# Minibinder against type 1 fimbrial protein (*Xanthomonas*)

Target, type 1 fimbrial protein (possibly one domain of it): MTGWQHRYLAVAMLCALMTTARATAVTTSVAVKVIHNTCTLQTAETLVALDTVGAASIRQGADIGGKAFFVTLKDCGADAKNVEVTVAGEADPTNANAFKNTSTASSAAAGVGLSLYADDGITTTLMKPDGTGQVVQQALRPGTDNTLHFRAAYTGTGPAVQAGDFLSSIHLILGYE

Starting binder, 75 residues: GYMLIIDFKKEADQQDFLAVLKSPKLNKYPFKVLPTEKGGIFRITIWPDEKSVIHQIYRYLGPYKDAAAEWQRIN

A model of the two together, with the target as the first chain:
């Protein structure tokens, strides 16, 4: 897709012609108290490139080609004590535990999905595309970076695997308490 | 209670998501739509009363590949 540094151009041009709004203005003032106990993601998007695997090595319901990655939370406020980690994305149509291949290439792989885990080296938790399952929580240490650890792997989702391109998008959703 | 913030990159996606929030499952939860956004972000803020409601809303985010969401507990 094209890069768009001009998304901010907006709107300003509507101004001119029909300014004669009636005397009734509905002014909505919303005072929102924002409690700064959230963290900033170091990067807005993390791209994880899994290794290429042979289609013949992919079995239904079995993971292969696992790759660890991490996401760094910076500038966590002193009041942020805990983060709950949830993911969302499109599920594979035949395996609800796996993320769908959303590649639109004519050569897109078939019969393969992506399994995602929270994996801190002690506990491994499957992160389902619909955000259900075991709750993943992590204590936050103020005044330092806090790192969330994950592992992504291919998994077979059908009786036959067709080699090809793979792409999946995962929303990382963080809740602070 | 909870505050859930969903940011979209396109106004069309923000407006489309309103149908989700107006569905019978979700239409009882207050939300606010910001009509004009700074920095090209089109925000919806929702105030669910339980985390399970937040998780229900997440199930609809998959088609909106550019969306971002965050929540926090509030008093």
């Amino acid at each position: 897709m094209t890069g768009w540094q001009h998304r901010y151009l907006a709107v300003a041009m509507l101004c001119a012609l029909m300014t004669t709004a009636r005397a009734t203005a509905v002014t909505t003032s919303v005072a929102v108290k924002v409690i700064h106990n959230t963290c900033t993601l170091q990067t807005a998007e993390t791209l994880v490139a899994l290794d290429t695997v042979g289609a013949a090595s992919i079995r239904q319901g079995a993971d292969i080609g696992g790759k660890a990655f991490f996401v760094t939370l910076k500038d966590c406020g002193a009041d942020a004590k805990n983060v709950e980690v949830t993911v969302a994305g499109e599920a594979d149509p035949t395996n609800a535990n796996a993320f769908k291949n959303t590649s639109t290439a004519s050569s897109a792989a078939a019969g393969v999905g992506l399994s995602l885990y929270a994996d801190d080296g002690i506990t491994t938790t499957l992160m389902k595309p619909d955000g259900t399952g075991q709750v993943v929580q992590q204590a936050l240490r103020p005044g330092t970076d806090n790192t969330l650890h994950f592992r992504a792997a291919y998994t077979g989702t059908g009786p036959a695997v067709q080699a090809g391109d793979f792409l999946s998008s995962i929303h990382l959703i963080l809740g602070y308490e | 209670g909870y505050m859930l913030i969903i940011d979209f990159k396109k106004e069309a996606d923000q407006q489309d998501f309103l149908a989700v929030l107006k569905s019978p499952k979700l239409n009882k939860y207050p939300f606010k739509v910001l009509p004009t956004e700074k920095g090209g972000i089109f925000r919806i803020t929702i105030w669910p009363d339980e985390k399970s409601v937040i998780h229900q809303i997440y199930r609809y985010l998959g088609p909106y590949k550019d969306a971002a969401a965050e929540w926090q507990r509030i008093n």

All the structures below, and all the changes in binding, come from computation; none has been measured.

## 1. R73V

In the event of R73V, made on the starting design as the current lead, predicted affinity for the target will probably stay put. R73 sits in the binder's strand 4, where its backbone pairs with the target's Y176 and its side chain forms a salt bridge with the target's E177. V73 keeps the backbone pairing and rests against E177 without the charge. The binder's E70 also loses its contact with Y176. The retained pairing may be what matters most here. R73 stays in the lead.

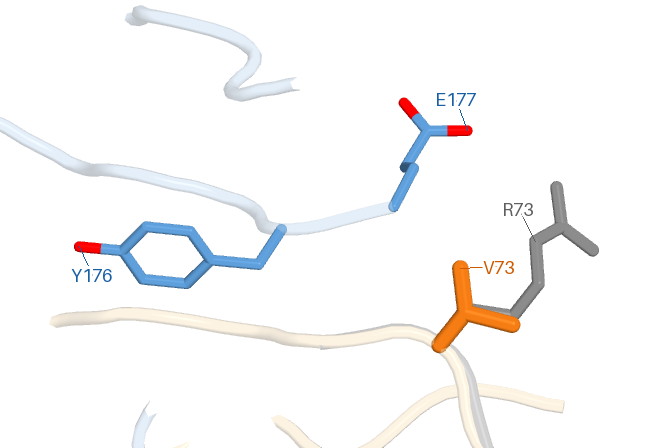
R73V beside the target's Y176 and E177, with the old side chain in gray, the new one in orange and the target's residues in blue. Dashes in these pictures mark polar contacts in a single prediction; only those that persist from model to model count as bonds in the text.

## 2. R73H

It seems that R73H, when placed in the current lead, is inconsequential for predicted binding. The same strand 4 position now carries a histidine, which makes no listed side-chain contact with the target, so the salt bridge to the target's E177 is gone. The backbone hydrogen bonds to Y176 remain. A likely reading is that this edge of the interface leans on the strand's backbone more than on the arginine's charge. The lead is unchanged.

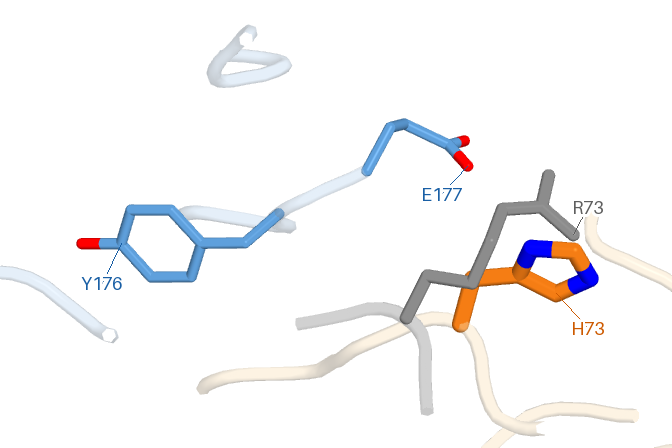
Close-up of R73H with the target's Y176 and E177.

## 3. R59K and R73K

Re: R59K with R73K on this binder — predicted to bind the target just like the current lead. R59, in helix 2, only grazes the target's D130; K59 grazes D130 and T132. At position 73, lysine keeps the backbone pairing with Y176 but not the salt bridge to E177, even though it is still positively charged. Both mutations preserve charge, which may be why little changes, though the pair can't be separated. Neither is carried forward.

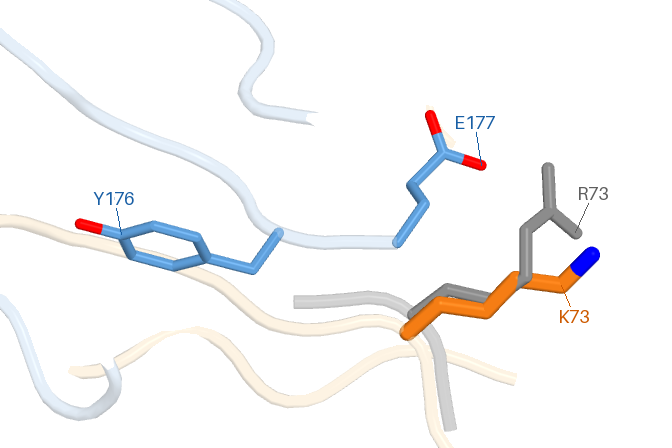
Close-up of R73K with the target's Y176 and E177.

## 4. K65A

In the event of K65A, affinity for the target will probably stay put, according to the model. K65 lies in the loop after helix 2, where it forms a salt bridge with the target's E90 and rests against T102. Alanine is too short and uncharged to do either; instead, its backbone hydrogen-bonds to the target's K33 as the pose shifts. That new bond may offset part of the loss. K65 stays in the lead.

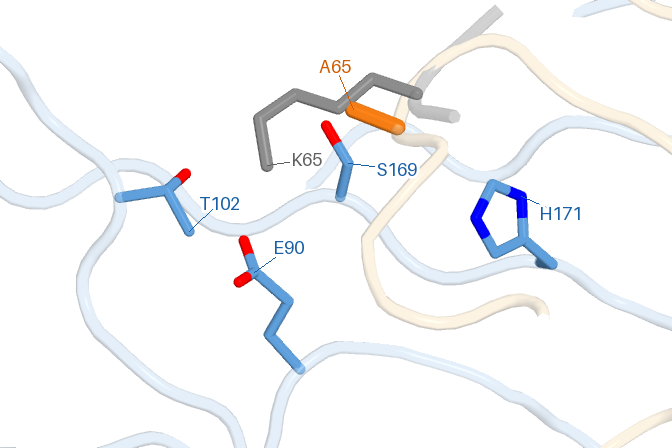
Close-up of K65A with the target's E90, T102, S169 and H171.

## 5. R73Y

It seems that R73Y, when placed in the current lead, is inconsequential for predicted binding. Tyrosine brings an aromatic ring to strand 4 in place of a charged chain. The salt bridge with the target's E177 disappears and no side-chain contact replaces it, while the backbone pairing with Y176 persists. As with valine, histidine and lysine here, the side chain appears to be secondary to the strand pairing. The lead keeps R73.

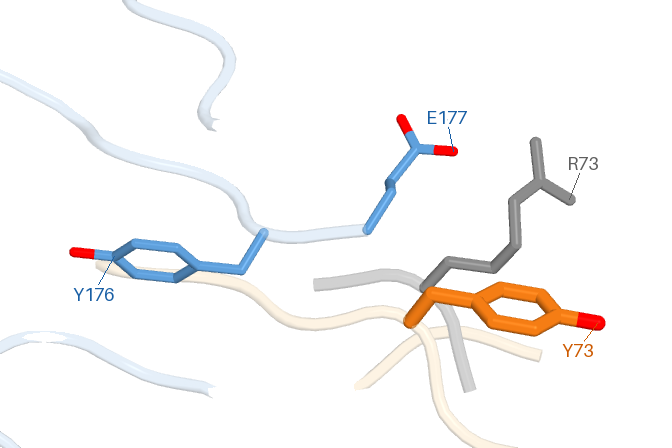
Close-up of R73Y with the target's Y176 and E177.

## 6. Y58F and P63S

Re: Y58F with P63S on this binder — modelled as binding the target just like the current lead. Y58 faces the target from helix 2, lying against T86 and I173. F58 does the same without the hydroxyl, which suggests that the hydroxyl isn't essential. In the loop, residue 63 brushes E90 either way. Elsewhere the shifted pose gains a salt bridge from the binder's D66 to the target's K33, a contact between A68 and I35, and a hydrogen bond from E70 to the backbone of N37, yet no predicted benefit follows. Neither mutation is kept.

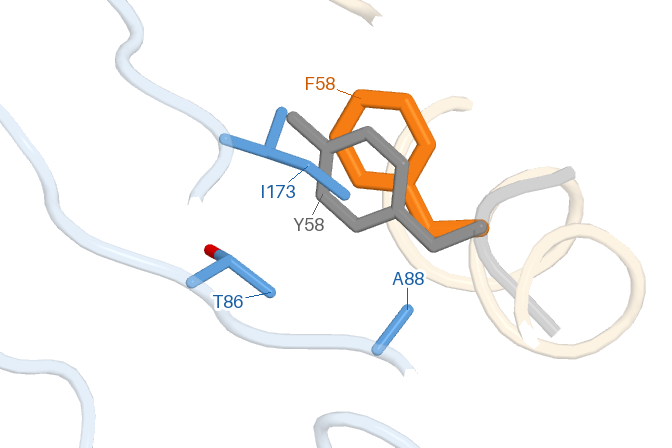
Close-up of Y58F with the target's T86, A88 and I173.

## 7. E70L

In the event of E70L, predicted affinity for the target will probably stay put. E70 is a strand 4 residue whose side chain lies against the target's Y176. Leucine gives up the negative charge but holds the same contact, so the charge is probably not needed at this spot. The pose moves somewhat. E70 remains in the lead.

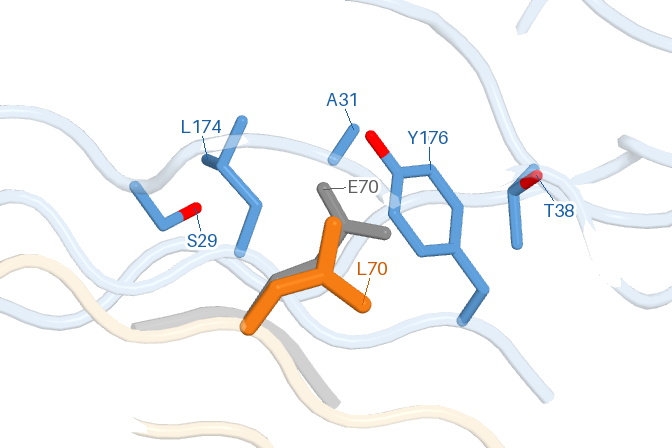
Close-up of E70L with the target's S29, A31, T38, L174 and Y176.

## 8. E70Q and Q72D

It seems that E70Q with Q72D, when placed in the current lead, is unfavorable to predicted binding. In the lead, E70 rests against the target's Y176, and its strand 4 neighbor Q72 lightly touches I35, N37, T38 and Y176. The model can't place the double mutant with confidence, so there are no new contacts to compare. Q72D adds a negative charge where a neutral side chain had been, which may hurt, but the two mutations were made together and the blame can't be assigned. Both are dropped.

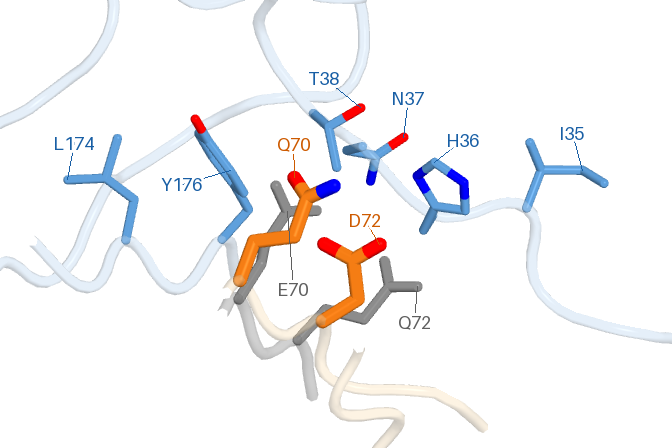
Close-up of E70Q and Q72D with the target's I35, H36, N37, T38, L174 and Y176.

## 9. K51Y and H55M

Re: K51Y with H55M on this binder — predicted to bind the target much more loosely. Both positions are in helix 2 and face acidic residues of the target: K51 forms salt bridges with E84 and E177, and H55 hydrogen-bonds to E84. Tyrosine has no positive charge to offer those acids, and methionine can't replace the hydrogen bond. That is a plausible cause, although the model finds no reliable pose to confirm it and the pair isn't separated. K51 and H55 stay.

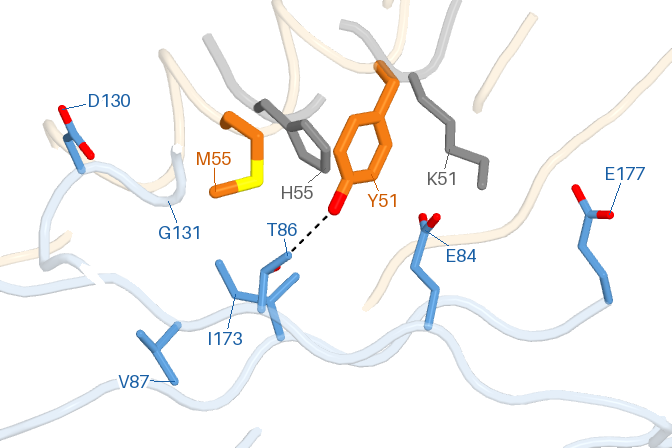
Close-up of K51Y and H55M with the target's E84, T86, V87, D130, G131, I173 and E177.

## 10. A67K

In the event of A67K, affinity for the target will probably decrease, by the model's estimate. A67 begins strand 4, and its backbone hydrogen-bonds to the target's H171. Lysine puts a long, charged side chain where there was only a methyl group, and the interface may have no room for it. The placement of the mutant is too uncertain to show what becomes of the backbone bond. A67 stays in the lead.

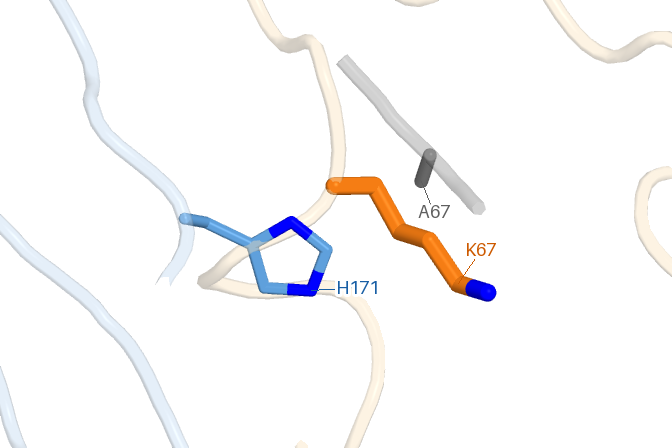
Close-up of A67K with the target's H171, the variant laid onto the earlier design's pose.

## 11. K32E and G39N

It seems that K32E with G39N, when placed in the current lead, is inconsequential for predicted binding. K32 is in strand 2 and G39 in a loop, and neither holds a lasting contact with the target before or after the change. Even the charge reversal at 32 has no visible effect, presumably because the site lies away from the interface. The lead carries on without them.

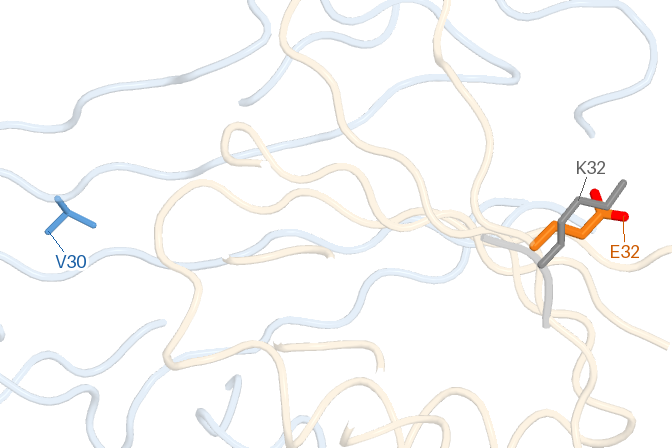
Close-up of K32E with the target's V30.

## 12. Y58I and L61V

Re: Y58I with L61V on this binder — predicted to bind the target far more tightly. Both positions are in helix 2. I58 keeps the contact with the target's T86 and I173 that Y58 had, now with a compact aliphatic side chain. V61 retains its backbone hydrogen bond to H171 and also rests its side chain on that residue. The binder's G62 gains a backbone bond to H171, while E70 loses Y176. Smaller nonpolar side chains may suit this patch better, but the gain belongs to the pair. Both mutations are carried forward in a new current lead.

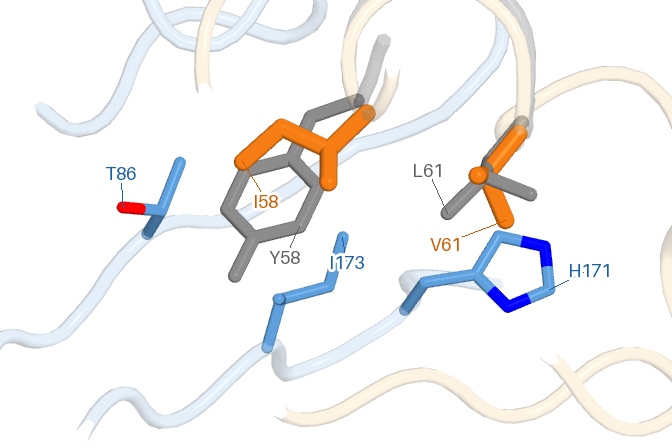
Close-up of Y58I and L61V with the target's T86, H171 and I173, the old binder laid onto the new pose.

## 13. D66L

In the event of D66L, affinity for the target will probably increase, on the model's prediction. In the lead, D66 is a loop residue with no lasting contact; L66 lies against the target's H171. The shifted pose also gives a salt bridge from the binder's K9 to the target's E45 and sets R59 against T132. In exchange, V61 loses both its contacts with H171, and A67 loses its backbone bond there. Trading a charge for a nonpolar side chain probably helps residue 66 settle on the target. D66L joins Y58I and L61V in the current lead.

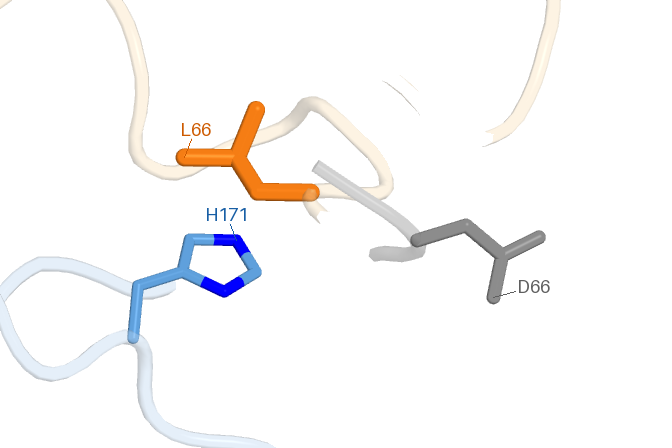
Close-up of D66L with the target's H171.

## 14. Y2Q and R59S

It seems that Y2Q with R59S, when placed in the current lead, is strongly unfavorable to predicted binding. Y2, in strand 1, grazes the target's E177, and R59, in helix 2, lies against T132. Q2 and S59 keep neither contact. Serine is much shorter than arginine and uncharged, so it probably can't reach T132, but the share due to each mutation is unknown. Y2 and R59 stay.

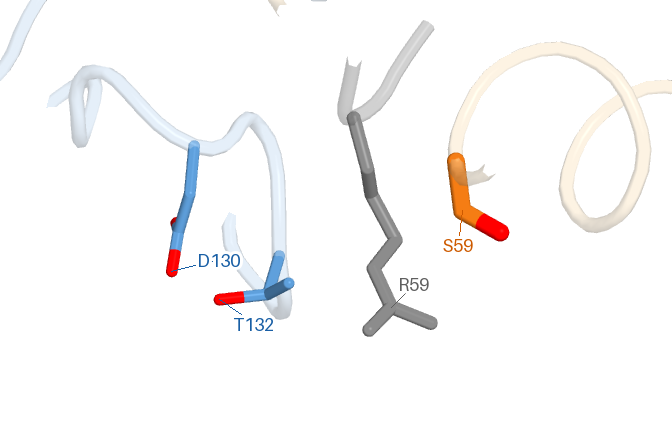
Close-up of R59S with the target's D130 and T132.

## 15. P63H and W71Y

Re: P63H with W71Y on this binder — predicted to bind the target more loosely. W71, in strand 4, lies against the target's E84, G175, Y176 and E177, and its backbone pairs with L174 and Y176. Y71 keeps that pairing, hydrogen-bonds to E84 and rests on I173, L174 and G175. In the loop, H63 makes a firmer contact with E90 than P63 does. Y2 and R73 gain contacts with E177 as well. The contacts alone don't explain the loss; tyrosine's smaller aromatic surface is one possibility. Neither mutation is kept.

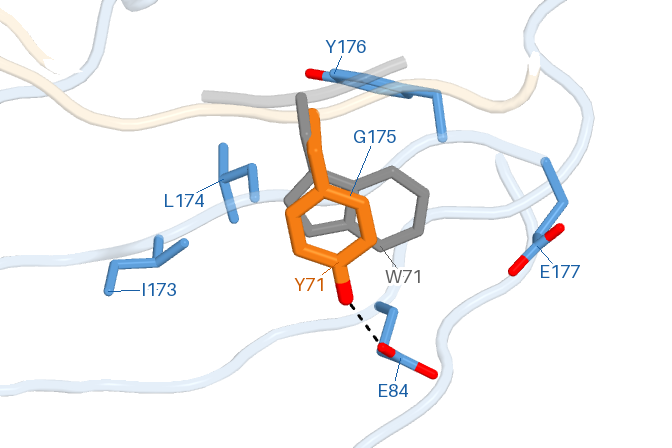
Close-up of W71Y with the target's E84, I173, L174, G175, Y176 and E177.

## 16. D7E

In the event of D7E, predicted affinity for the target will probably decrease. D7 is in strand 1 and has no lasting contact with the target; E7, with the same charge on a longer chain, just reaches the target's Y8. The pose shifts: P63 now meets A88 and G89, and A67 regains its backbone bond to H171. Against that, K9 loses its salt bridge with E45, I58 its contact with T86, and Y64 its backbone bond to H171. Those losses may outweigh the gains. D7 stays in the lead.

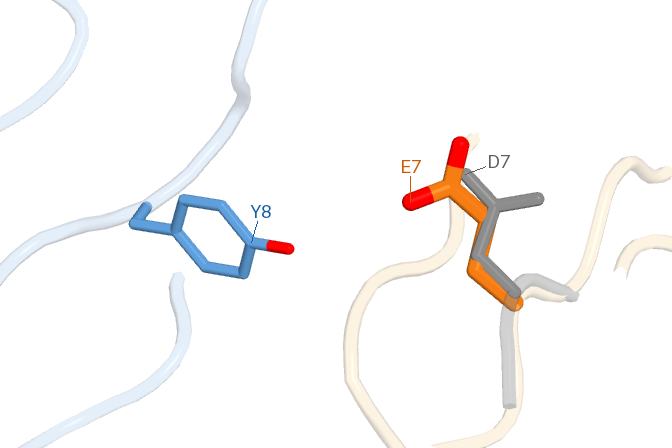
Close-up of D7E with the target's Y8, the old binder laid onto the new pose.

## The best design

The lead after D66L stands as the best overall, and is predicted to bind far more tightly than the starting design. It carries Y58I, L61V and D66L: GYMLIIDFKKEADQQDFLAVLKSPKLNKYPFKVLPTEKGGIFRITIWPDEKSVIHQIIRYVGPYKLAAAEWQRIN

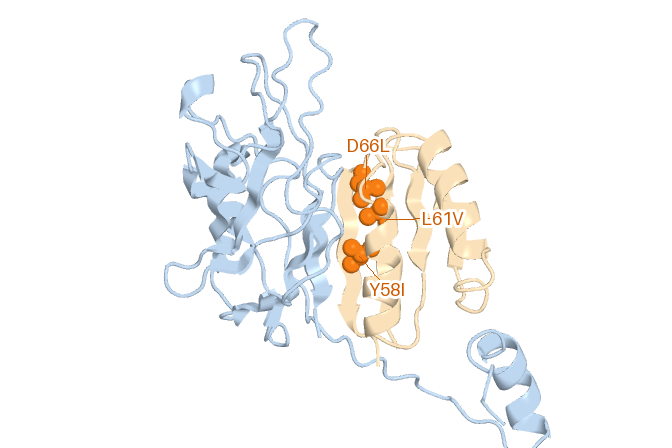
The whole final complex, with the target in pale blue, the binder in pale orange and the side chains that differ from the start as orange spheres.

## What this target wants from a binder

The predictions favor a helix and a strand working together. On helix 2, a positive charge at 51 and a hydrogen-bonding side chain at 55 suit the target's acidic E84 and E177; losing both together looks costly. Position 58 wants a nonpolar side chain against T86 and I173, with isoleucine favored alongside valine at 61. At 59, a long, positively charged side chain looks safer than serine, though both tests there included a second mutation.

In the loop, leucine at 66 is favored against H171, whereas the charge at 65 appears dispensable. In strand 4, the backbone pairing with L174 and Y176 is the constant feature. Keep tryptophan at 71 and a small residue at 67, and avoid a long, charged one there. Position 73 tolerates varied side chains, and 70 accepts leucine. Be wary of a negative charge at 72, where the evidence is tied to E70Q. Even a residue with no lasting contact, such as D7, can matter if changing it shifts the pose.